# A minibinder against an Alteromonadaceae SRPBCC family protein

A phenylalanine on one helix of the target, an SRPBCC family protein from Alteromonadaceae, lies against helices 1 and 3 of the starting minibinder. Nearby, the binder's N-terminal loop rests on the target's strands. All structures here are computed, and every statement about binding is a prediction from a modelled interface, not a measurement.

Target sequence: MYDFTIQGLFNASLTQVYEAFIRPEIIIKWCAPGNLSVSQFHAQVQEGGSYQMVLQSPDGFQQTIVGTYQCIERHDSLSYTWRWEDTNDVSKVDISFSEKANGTTAISLSQRGFNSKNDMLQQQFSWMACLEKLSLVLKDDYHMVSESVKHIFAEEGTHIPA

Starting binder: PPFPYAFNFFQRLFEEMLKFAEEVLKKYNLNVDDPEDVRIIKRLAKEYVEEHFDELVGEELSEEEEEEEKRILARALKNLIIEVIKIDKKEKQ

Each candidate makes substitutions in the template, the best binder so far, and is compared with it.

## Helix 3 and the N-terminal loop

The first candidate carries R71F in helix 3, where the arginine has no stable contact with the target. It ranks better and becomes the template. Phe71 only grazes target Glu132, but the binder shifts: its Phe7 gains target Leu36 and Leu55, and its Asn79 hydrogen-bonds to target Gln124. The benefit may therefore be largely indirect.

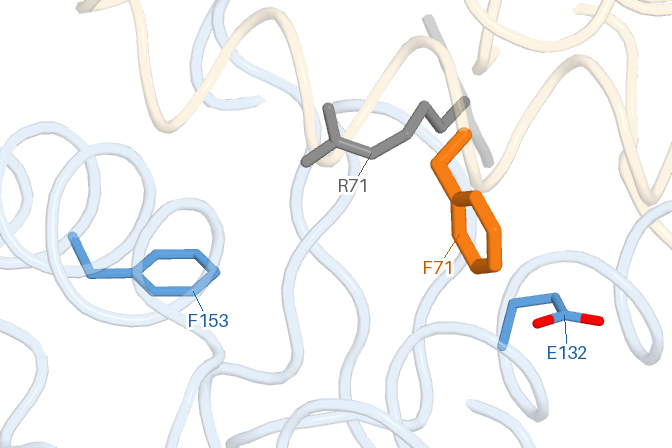
R71F near target Glu132 and Phe153, with the old side chain gray, the new one orange and target residues blue. Only one of the repeated predictions is pictured each time, with dashes for its possible hydrogen bonds; some don't hold up in repeat predictions, and the text doesn't count them.

Next come P1L, P2D and N79V. Both loop prolines make backbone hydrogen bonds to target Trp84, and Pro2 also lies against target Asp119 and Gln123; Asn79 meets target Gln124 and Met128. The modelled interaction gets weaker. In a shifted pose, the Trp84 bonds disappear and Val79 keeps only target Met128. Losing proline's rigidity or asparagine's hydrogen-bonding amide could each contribute.

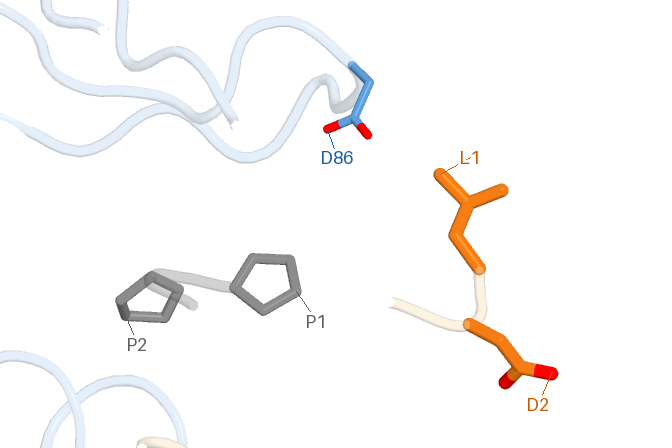
P1L and P2D with target Asp86, the old binder overlaid on the new pose.

F7R, L73P and E83Y are tried together. Phe7 sits among target Leu36, Leu55, Ser57, Phe61, Gln63 and Trp84, while in helix 3 Leu73 brushes target Phe125 and Glu83 meets target Gln124. This is a far poorer predicted binder. It has no reliable pose from which to read contacts, though proline may disrupt the helix.

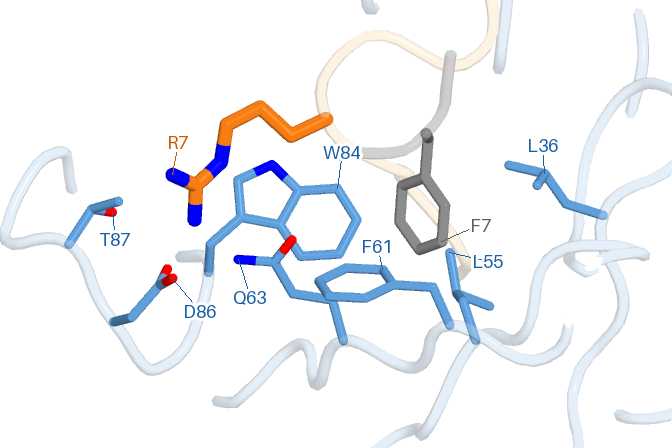
F7R overlaid on the template's pose, among target Leu36, Leu55, Phe61, Gln63 and Trp84.

Another candidate combines P2V, at the proline bonded to target Trp84, with F10G and L18S in helix 1. Phe10 contacts target Pro33, Leu36, Phe125 and Ser126, and Leu18 skims target Asn118 and Leu121. It ranks far worse. The binder moves, and none of the new residues holds a contact. Removing a well-packed ring for flexible glycine is a plausible cause, but is not tested alone.

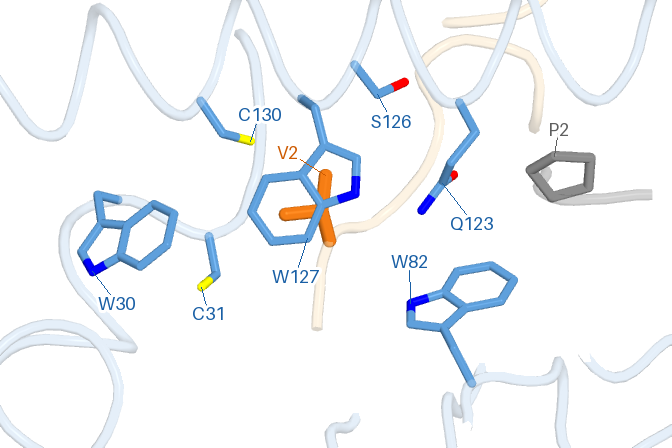
P2V near target Trp82, Gln123 and Trp127, the old binder overlaid on the new pose.

P4M replaces a loop proline resting on target Trp84, and E69R a helix 3 glutamate just reaching target Gly34. The pair is computed to be strongly unfavorable. Arg69 meets target Asn35, but Met4 finds no lasting partner and binder Asn79 loses its hydrogen bond. The accompanying shift may cost more than the new contacts return.

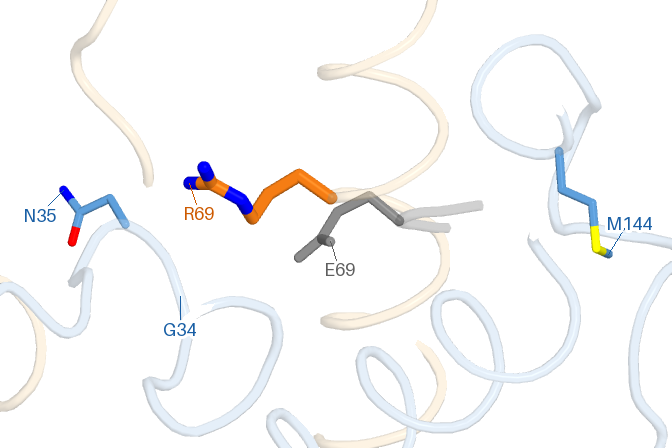
E69R beside target Gly34, Asn35 and Met144.

F7K alone puts a charged chain in place of the ring lying among target Leu36, Leu55, Phe61 and their neighbors. Predicted binding is about the same, and the template stays. Lys7 makes no stable contact and binder Asn79 loses its hydrogen bond, while binder Glu59 gains one to target Asn35. These contacts do not readily explain why losing so much packing is tolerated.

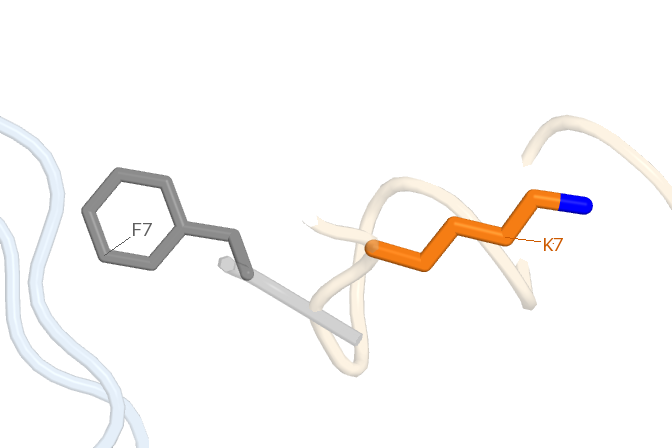
F7K, with the old binder overlaid on the new pose.

R75K and E91Q alter helix 3 residues that form salt bridges with target Glu132 and Lys117, respectively. The ranking is essentially unchanged, and neither is kept. Lys75 still lies against its partner and Gln91 grazes its own, but both bridges are gone. They seem to contribute little, perhaps because water competes for the charges.

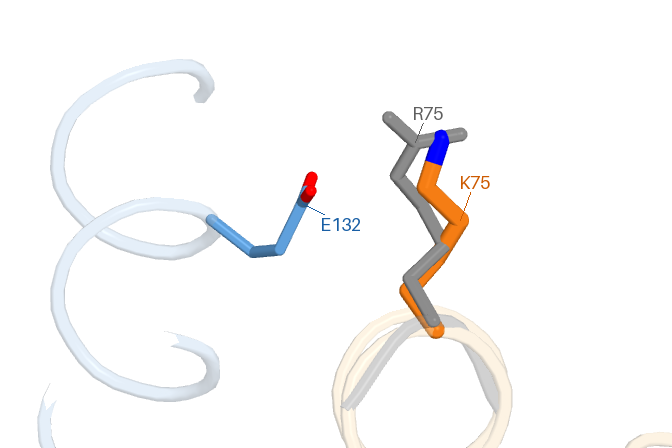
R75K beside target Glu132.

## Around the target's helical face

F3S changes a loop residue touching target Pro33, Trp84, Gln122 and Ser126, while A76F enlarges a helix 3 residue facing target Phe125. Together they are expected to reduce affinity greatly. No dependable pose emerges. Lost aromatic packing in the loop and crowding between helices are both reasonable suspects.

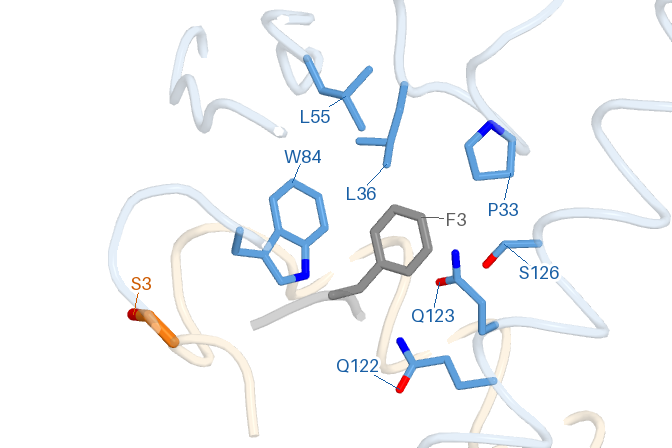
F3S overlaid on the template's pose, near target Pro33, Trp84, Gln122 and Ser126.

F14Y adds a hydroxyl to the helix 1 ring lying on target Leu121, Gln122 and Phe125. The candidate ranks about level with the template and is not adopted. Tyr14 preserves that packing and hydrogen-bonds to both the backbone and side chain of target Asn118. The new bonds may only repay the cost of taking polar groups out of water.

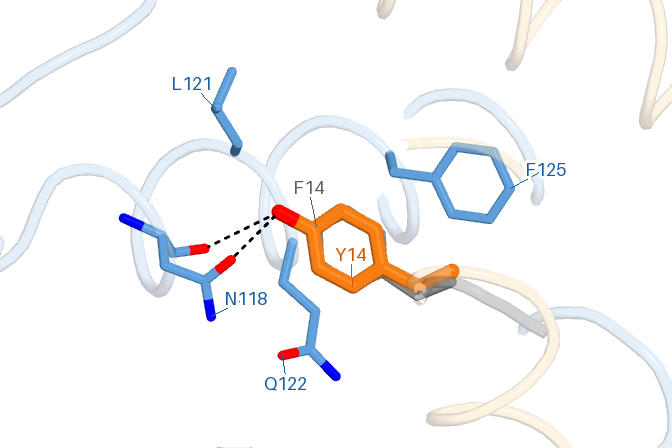
F14Y among target Asn118, Leu121, Gln122 and Phe125.

M17A and E68D shorten side chains in helices 1 and 3. Met17 touches target Phe125; Glu68 contacts target Leu136, Tyr142 and His143, bonding to the histidine's backbone. The modelled interaction gets stronger, and both carry forward. Ala17 still reaches target Phe125, Asp68 keeps only target Leu136, and binder Ala76 gains target Ala129, although Phe7 loses target Leu36 and Leu55. Shorter side chains may let the helices settle more comfortably, but neither substitution can be credited alone.

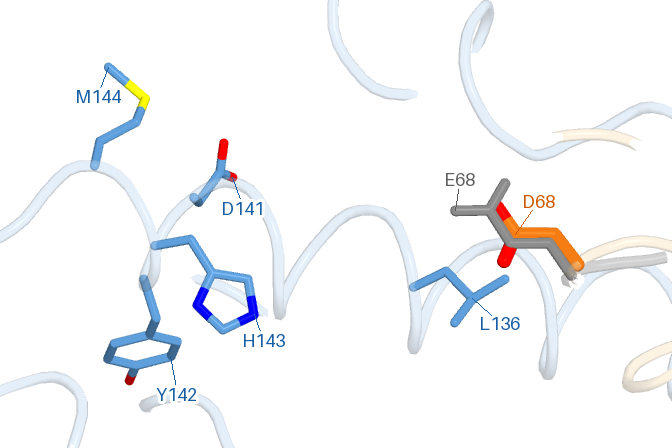
E68D near target Leu136, Tyr142 and His143.

## The loop and the edges of the interface

The next candidate carries F3L, V57N and E69H. In this template Phe3 has no stable contact, while Val57 in helix 2 and Glu69 lightly touch target Asn35 and Gly34, respectively. It is a poorer predicted binder. The pose shifts, with Leu3 grazing target Gln63 and Asp86, Asn57 still brushing target Asn35, and His69 meeting target Met144. The contacts offer no clear explanation.

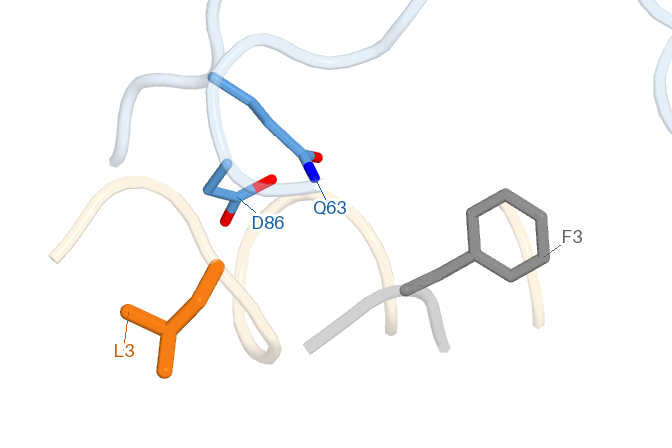
F3L near target Gln63 and Asp86, the old binder overlaid on the new pose.

P4S, E67R and R75G follow. Neither Pro4 nor helix 3's Glu67 now holds a target contact, whereas Arg75 forms its salt bridge with target Glu132. The set is expected to enhance affinity and enters the template. Ser4 hydrogen-bonds to target Gln122, Arg67 stays unengaged, and Gly75 gives up the bridge. Binder Phe7 picks up target Leu36, Leu55 and Ser57 as the pose moves. Better seating of the loop may outweigh the lost charge pair, though the individual effects are unresolved.

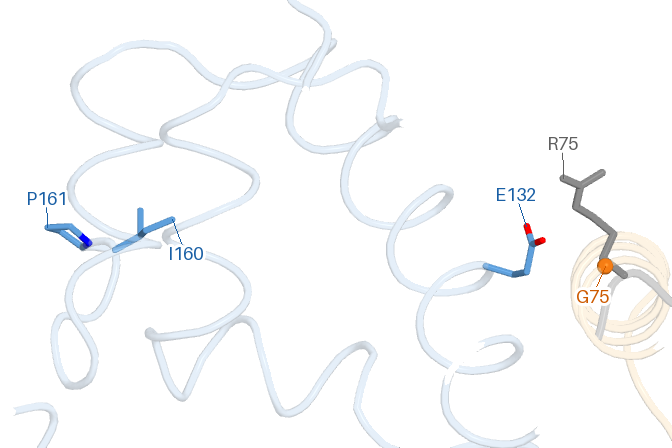
R75G with target Glu132, Ile160 and Pro161.

P2L is paired with E83R. Pro2 bonds to target Trp84 and lies against target Asp119, Gln122 and Gln123; Glu83 rests on target Leu121 and Gln124. The pair is computed to be unfavorable. Arg83 retains that packing and bonds to the backbone of target Asp3, but Leu2 disengages and binder Ile87 loses target Leu121. The missing proline contacts are a plausible cause.

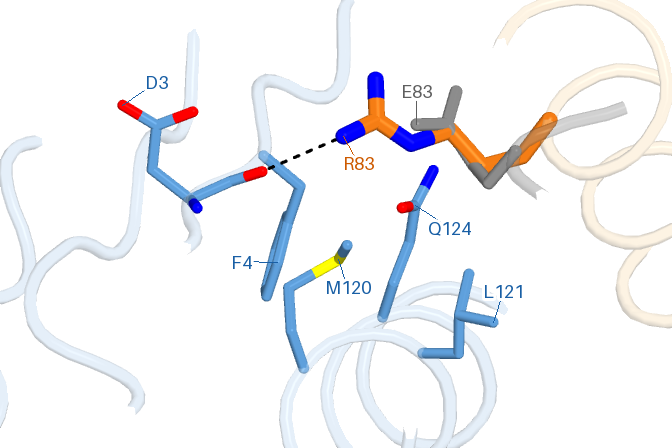
E83R among target Asp3, Leu121 and Gln124.

P2M and E83T change those same residues, joined by F71N at a ring that now lies on target Glu132 and Leu136. This candidate ranks worse. Thr83 hydrogen-bonds to target Gln124, but Met2 merely skims target Gln63 and Asn71 has no lasting contact. The added bond probably cannot offset the lost packing.

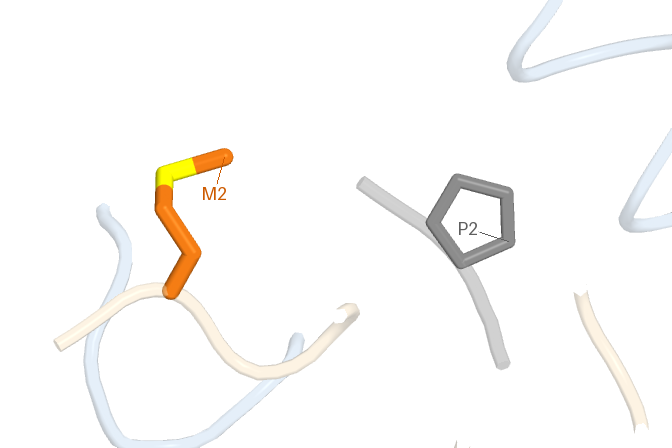
P2M, with the old binder overlaid on the new pose.

F7L and E69D replace the ring contacting target Leu36, Leu55, Ser57, Phe61 and Gln63 and the glutamate grazing target Gly34. The modelled interaction weakens. Leu7 keeps only target Gln63, Asp69 has no stable partner, and binder Phe71 loses target Glu132. Reduced loop packing may matter, but lysine was tolerated at position 7 in an earlier template, so E69D could also be responsible.

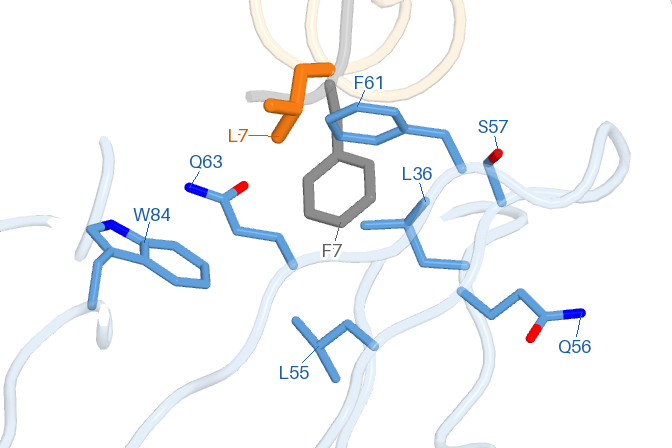
F7L among target Leu36, Leu55, Ser57, Phe61 and Gln63.

A6P in the loop comes with F9P and F20Y in helix 1. Ala6 touches target Phe61 and Gln63, Phe9 touches target Asn35, and Phe20 has no stable contact. Predicted affinity hardly moves, so the template stands. Pro6 and Tyr20 are unengaged, Pro9 only brushes target Asn35, and Phe7 loses some packing. A new hydrogen bond from binder Asn8 to target Gln63 may compensate.

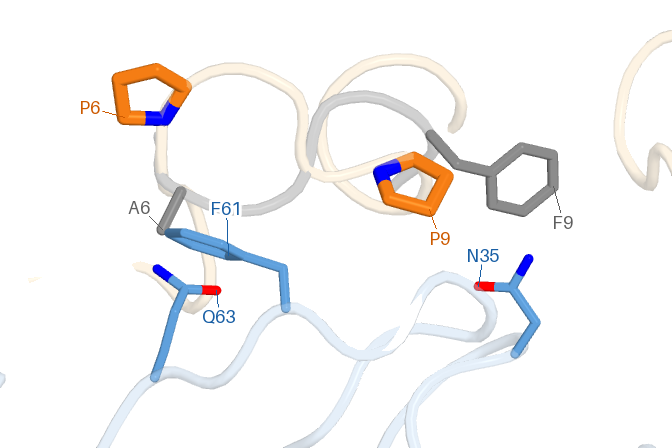
A6P and F9P near target Asn35, Phe61 and Gln63.

## The whole interface

The best design carries P4S, M17A, E67R, E68D, R71F and R75G. It is a far better predicted binder than the start, and its interface is modelled with confidence.

Final binder: PPFSYAFNFFQRLFEEALKFAEEVLKKYNLNVDDPEDVRIIKRLAKEYVEEHFDELVGEELSEEEERDEKFILAGALKNLIIEVIKIDKKEKQ

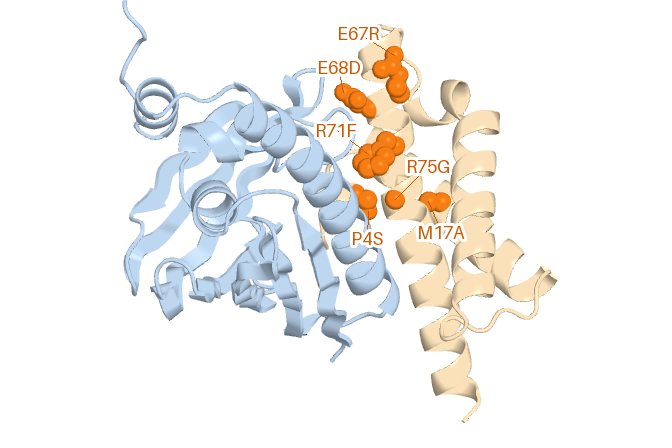
The final complex, with the target pale blue, the binder pale orange and side chains that differ from the start as orange spheres.

The predictions favor a nonpolar surface around target Phe125, supplied by binder Phe10, Leu13, Phe14, Ala17, Ala76 and Leu80. The favored pattern has rings at 10 and 14, where tyrosine also serves at 14, and small side chains at 17 and 76. Further along, binder Phe71 and Ile72 cover target Glu132 and Leu136. Phenylalanine at 71 is the only gain traced to a single substitution.

In the binder's loop, the favored arrangement has Pro1 and Pro2 making backbone bonds to target Trp84, Phe3 packed against that same tryptophan, and a small polar Ser4 bonding to target Gln122. Binder Phe7 covers the target's strands, though it is not clearly essential.

The predictions argue against replacing binder Pro2, Phe3, Phe10, Glu69 or Glu83, adding bulk at 76, or putting proline at 73, although each warning rests on combined substitutions. Salt bridges to target Glu132 and Lys117 appear dispensable, and an extra hydrogen bond does not by itself ensure stronger predicted binding.